# Mutating a minibinder against CheX

The starting design was a 64-residue minibinder, modelled with the side chains of four β-strands resting against a largely helical patch of CheX, a chemotaxis protein from Nocardioides.

Target sequence: MHPTTHPAIHVAPGAGDVMAMVNEVWSTFVDAAPLFPTSPIEADRSRSAQVRVTGAWSGMVTLEVSEVAARAVTRHMLAMSEITPEDVTDAIGELVNMIGGNVKSLMPEPSILSLPMVAAGHIAVPSEATEVTRLDLLWHDEPLILRIHSLENDTRSTP

Starting binder: MDFEILWAMRKKRGGEYIYVFTIKTDEGIKKLRITFPEDDPENPIVEVFDASGNRIYKARVRLQ

On the binder's first strand, Trp7 lay against CheX Phe29, Met77, Leu78, Glu94 and Met98, while Lys11 and Arg13 met acidic target residues. On the third strand, Lys31 and Arg33 hydrogen-bonded to the target's backbone.

All structures and outcomes here were computed by modelling, and none was measured. Each design was compared with the parent sequence, meaning the best one up to that point. Mutations always refer to the binder.

## Lys11Ala/Lys31Met

Lys11Ala/Lys31Met was predicted to be very harmful, and left no reliable binding pose. Lys11 had formed salt bridges with CheX Asp87 and Asp90, and Lys31 had hydrogen-bonded to the backbone of CheX Phe29 and Met77. Neither replacement has an amino group to do that work.

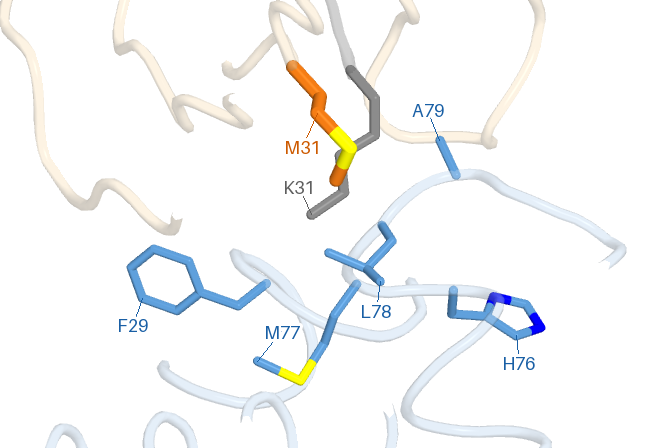
Lys31Met near CheX Phe29, Met77 and Ala79, with the old side chain in gray, the new one in orange and the target in blue. Only one of the repeated predictions is pictured each time, with dashes for its possible hydrogen bonds; the description keeps to bonds found in a majority of the models.

## Thr22Ile/Ile29Gln

Thr22Ile/Ile29Gln brought a large predicted loss. Thr22 had rested on CheX Phe29, and Ile29 on CheX Thr28. Added bulk at the first contact or added polarity at the second may have spoiled the fit, but the new pose was too uncertain to tell.

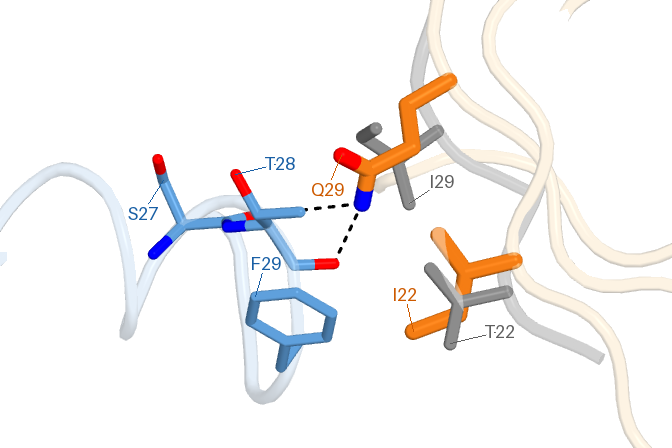
Thr22Ile and Ile29Gln beside CheX Ser27, Thr28 and Phe29.

## Lys11Phe/Phe49Ala

For Lys11Phe/Phe49Ala, the predicted loss was severe, with no dependable docking. Phenylalanine cannot replace lysine's charge beside the target's aspartates, and alanine lacks the ring that had lain against CheX Ala79.

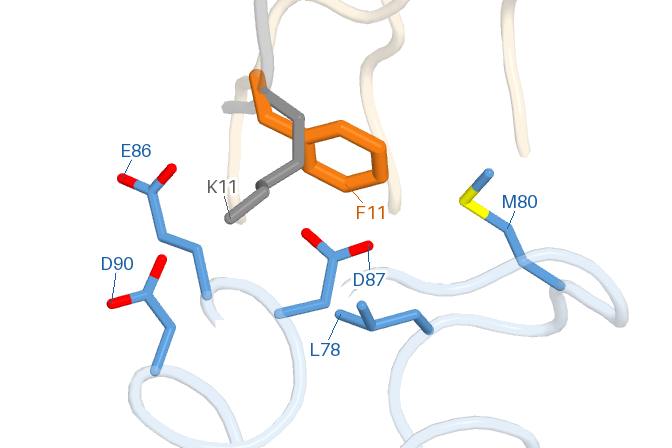
Lys11Phe near CheX Met80, Asp87 and Asp90.

## Leu6Val/Lys31Thr

Leu6Val/Lys31Thr was predicted to be strongly harmful. The binder could not be placed with confidence. Both replacements are shorter, so valine may have fallen short of CheX Phe29, and threonine of the target backbone that Lys31 had reached.

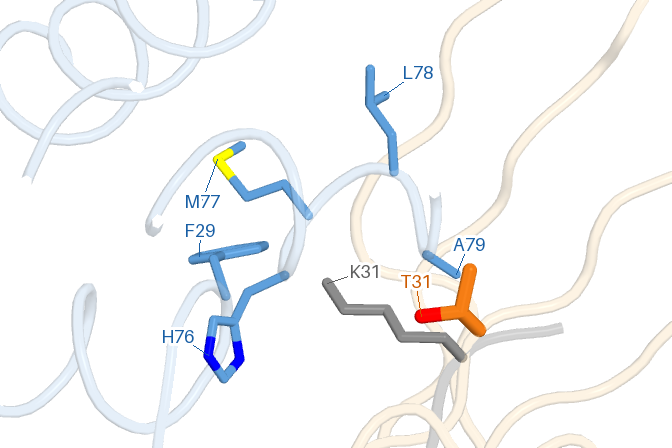
Lys31Thr near CheX Phe29, Met77 and Ala79.

## Ile18Val/Thr22Gly

A large predicted loss came with Ile18Val/Thr22Gly, and the pose was unresolved. Ile18 had only grazed CheX Met80, while Thr22 had sat against CheX Phe29. Glycine removes that side chain and tends to destabilize β-strands, though its role was not isolated.

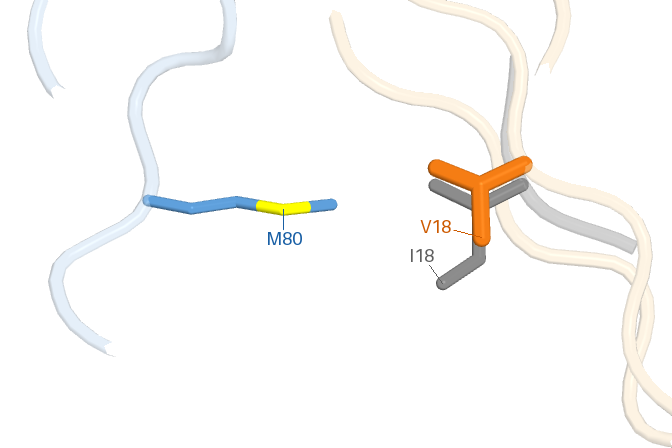
Ile18Val beside CheX Met80.

## Ile29Val/Lys31Gly

Ile29Val/Lys31Gly was predicted to be highly harmful, yielding no trustworthy complex. Valine trimmed the side chain that had met CheX Thr28. Glycine removed both Lys31's hydrogen-bonding tip and the carbon stem that had lain along CheX Met77 and Ala79.

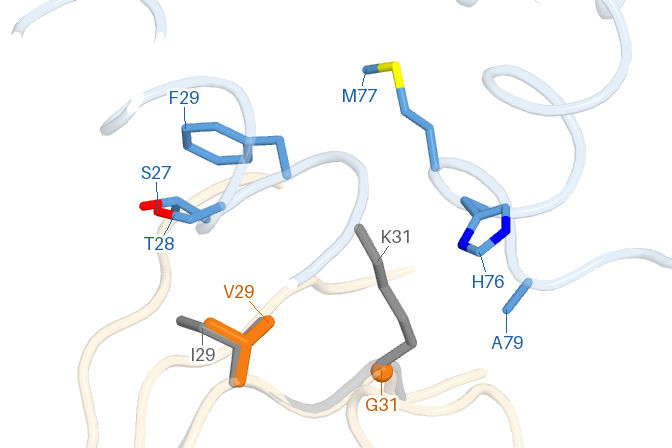
Ile29Val and Lys31Gly, laid onto the earlier design's pose, near CheX Thr28, Phe29, Met77 and Ala79.

## Arg13Phe/Ile29Lys

With Arg13Phe/Ile29Lys came a steep predicted loss. The pair gave up Arg13's salt bridge to CheX Asp87 and put a charge where isoleucine had touched CheX Thr28. Either could explain why no clear pose emerged.

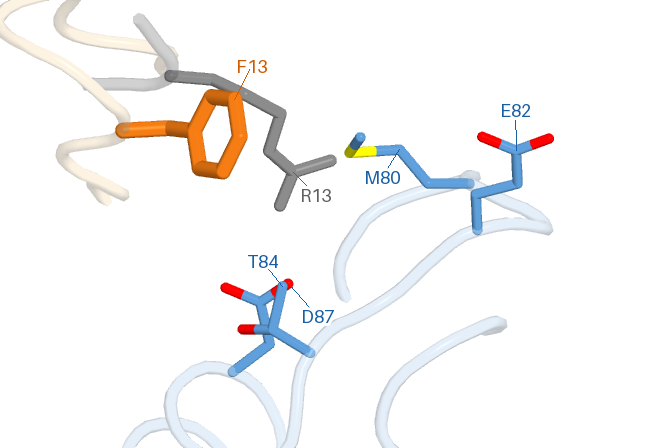
Arg13Phe near CheX Glu82, Thr84 and Asp87.

## Leu6Phe/Lys11Phe

Leu6Phe/Lys11Phe was also predicted to be very harmful, and its docking was uncertain. A larger side chain at position 6 may have crowded CheX Phe29. Once again, position 11 had lost the charge that complemented CheX Asp87 and Asp90.

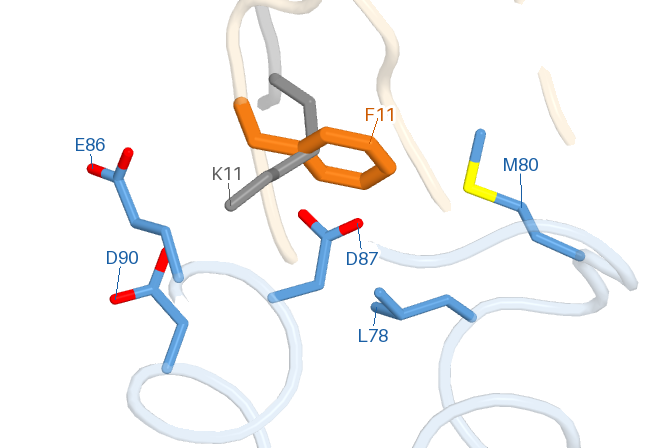
Lys11Phe near CheX Leu78, Asp87 and Asp90.

## Leu6Tyr/Met9His

Leu6Tyr/Met9His gave a predicted loss. Leu6 had leaned on CheX Phe29, and Met9 on CheX Asp90. Rigid rings may have fitted less readily than these flexible chains, but there was no reliable pose to check.

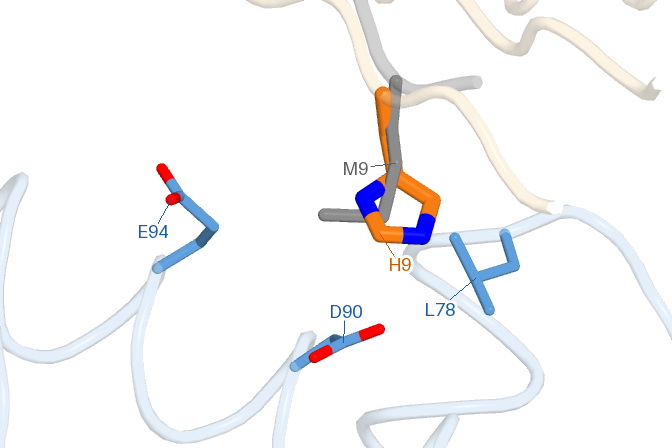
Met9His near CheX Leu78, Asp90 and Glu94.

## Trp7Met/Ile18Leu

Trp7Met/Ile18Leu was predicted to be harmful. Met7 still touched CheX Phe29, Met77, Glu94 and Met98, but lost the contact with CheX Leu78 and the hydrogen bond to CheX Glu94. Leu18 settled against CheX Met80, and Met9 reached CheX Leu78. These additions apparently could not make up for tryptophan's broad ring and NH donor.

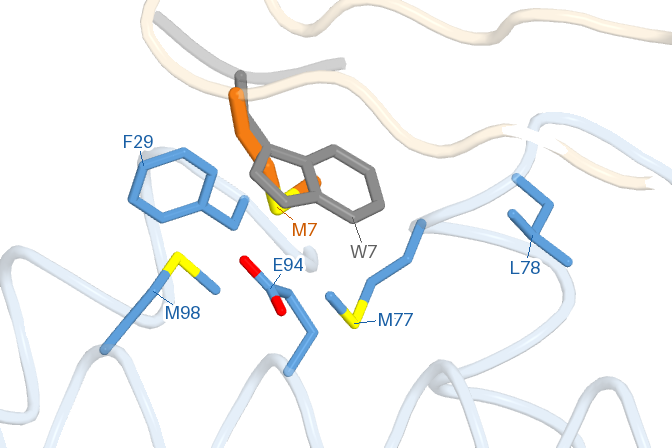
Trp7Met among CheX Phe29, Met77, Leu78, Glu94 and Met98.

## Val20Ala/Ile29Asn

The result for Val20Ala/Ile29Asn was a predicted loss. Ala20 still met CheX Leu78, though with a smaller side chain, while Asn29 only brushed CheX Thr28. Thinner nonpolar packing was a plausible cause.

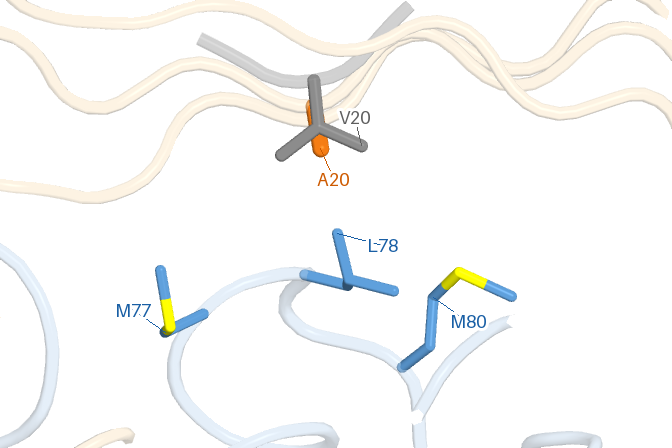
Val20Ala beside CheX Met77, Leu78 and Met80.

## Glu47Asp/Ser52Tyr

Glu47Asp/Ser52Tyr was predicted to be helpful. Position 47, on the fourth strand, had no lasting target contact before or after. Ser52, in a loop, had none either, but Tyr52 lay against CheX Ala32. That added surface may explain the gain, although the mutations were not tested separately. Lys31 lost its hydrogen bond to the backbone of CheX Met77 but kept the one to CheX Phe29. This design became the parent sequence.

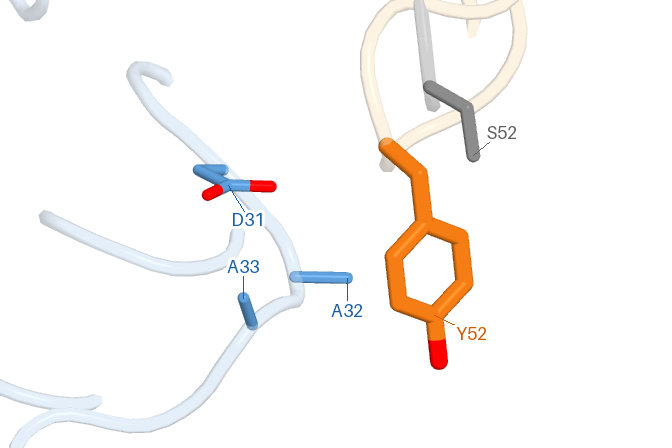
Ser52Tyr beside CheX Asp31, Ala32 and Ala33.

## Val20Phe/Lys31Met

Against the new parent sequence, Val20Phe/Lys31Met produced a large predicted loss and no credible pose. Phenylalanine may have been too bulky where valine met CheX Leu78. Methionine resembles lysine's stem but cannot donate its hydrogen bond to the backbone of CheX Phe29.

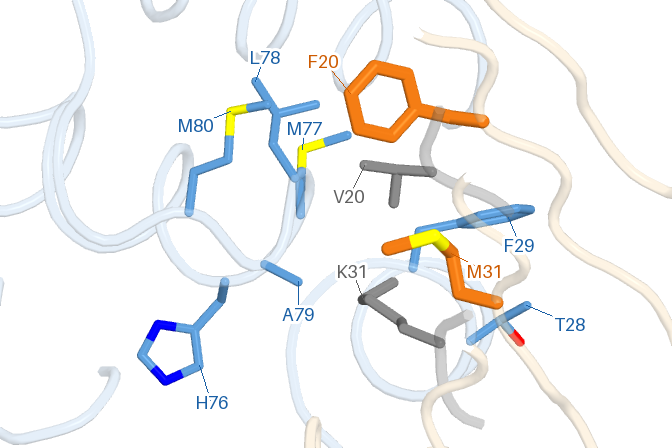
Val20Phe and Lys31Met near CheX Phe29, Met77, Leu78 and Ala79.

## Ala51Ile/Tyr52Leu

Ala51Ile/Tyr52Leu was predicted to be harmful. In the parent sequence, Ala51 made a backbone-to-backbone hydrogen bond with CheX Ala32. Ile51 lost it and only skimmed the surrounding target surface, while Leu52 scarcely reached CheX Ala32. Lys31 regained its bond to the backbone of CheX Met77, but that seemingly did not offset the looser loop.

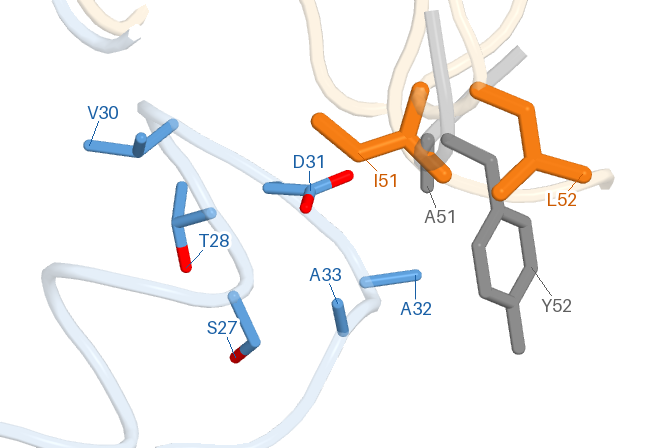
Ala51Ile and Tyr52Leu near CheX Val30, Asp31 and Ala32.

## Val20Ala/Tyr52Asp

A predicted loss followed Val20Ala/Tyr52Asp. Ala20 stayed on CheX Leu78, but Asp52 made only glancing contacts, including one with the like-charged CheX Asp31. Ala51's bond to CheX Ala32 disappeared. Lys31 stopped packing against CheX Met77 and Ala79 and gained hydrogen bonds to the backbone of CheX Val30 and His76, while Ile18 met CheX Met80. Together, these changes suggested a less favorable seating of the binder.

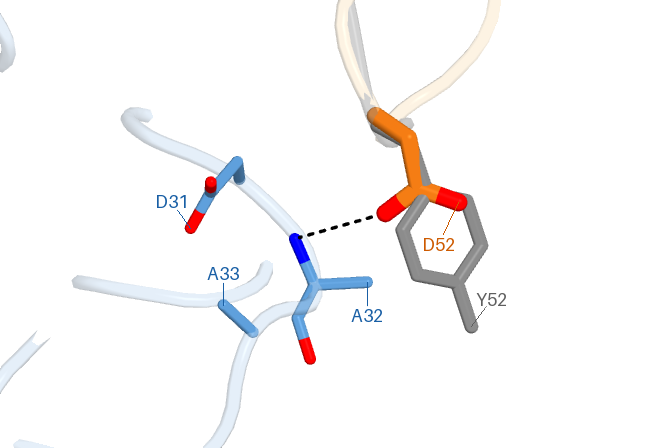
Tyr52Asp beside CheX Asp31, Ala32 and Ala33.

## Arg13Asn/Lys31Ile

Arg13Asn/Lys31Ile was predicted to be severely harmful, leaving the pose in doubt. Arg13 had paired with CheX Asp87 and hydrogen-bonded to the backbone of CheX Glu82. Asparagine is shorter and neutral, and isoleucine cannot supply Lys31's hydrogen bond to CheX Phe29.

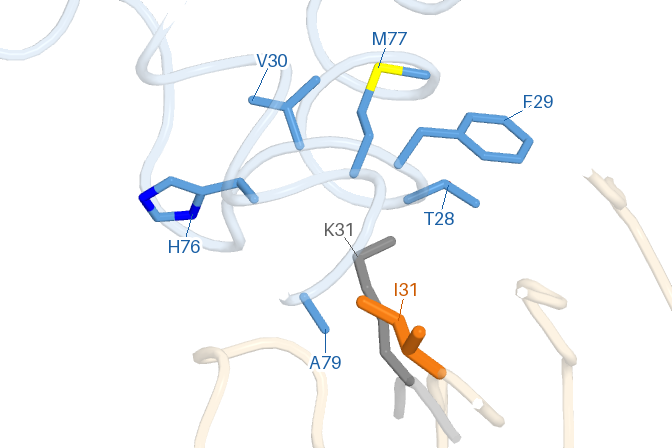
Lys31Ile near CheX Phe29, Met77 and Ala79.

## Ala8Met/Tyr19Asp

Ala8Met/Tyr19Asp delivered a predicted gain. Neither position, on the first and second strands respectively, touched CheX consistently before or after, so their contacts did not explain the result. Both mutations were kept.

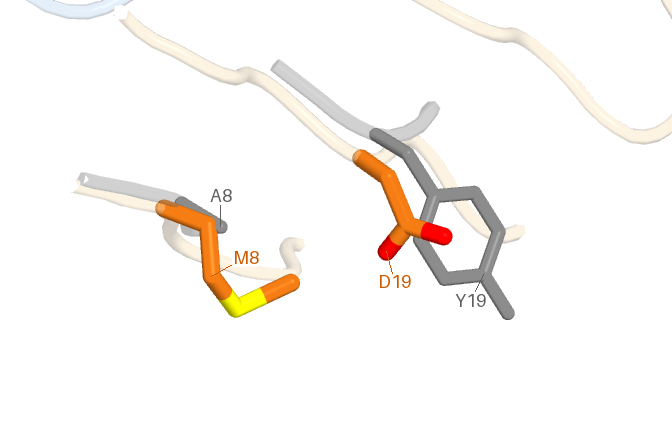
Ala8Met and Tyr19Asp, with no target residue close enough to be drawn.

## The final design

The best design carried Ala8Met/Tyr19Asp/Glu47Asp/Ser52Tyr. It showed a large predicted gain over the start, and its interface was modelled with confidence.

Final binder: MDFEILWMMRKKRGGEYIDVFTIKTDEGIKKLRITFPEDDPENPIVDVFDAYGNRIYKARVRLQ

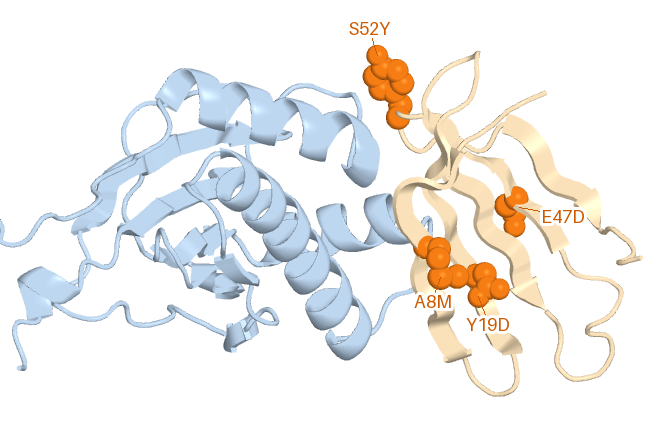
The final complex, with CheX in pale blue, the binder in pale orange and the side chains that differ from the start as orange spheres.

## What CheX wants from a binder

Because mutations came in pairs, preferences at single positions are inferences. The predictions favor tryptophan at binder position 7, covering CheX Phe29, Met77, Leu78 and Met98 while hydrogen-bonding to CheX Glu94. Around it, they favor keeping the fit of Leu6 and Thr22 against CheX Phe29, Val20 against CheX Leu78, and Ile29 against CheX Thr28.

They also favor long, positive side chains: Lys11 and Arg13 for the acidic patch at CheX Asp87 and Asp90, and Lys31 for the backbone of CheX Phe29. Arg33 and Phe49 met CheX Ala79 in both the starting and final designs, though Arg33 was never varied. In the binder's loop, the preferred combination was a small Ala51 bonded to the backbone of CheX Ala32, with an aromatic Tyr52 resting on the same residue.

The predictions argue against removing the charge at binder positions 11, 13 or 31, since every design that did so suffered a large predicted loss. They also discourage glycine at contacting strand positions, bulky rings at positions 6 and 20, polar side chains at 29, and an acid at 52.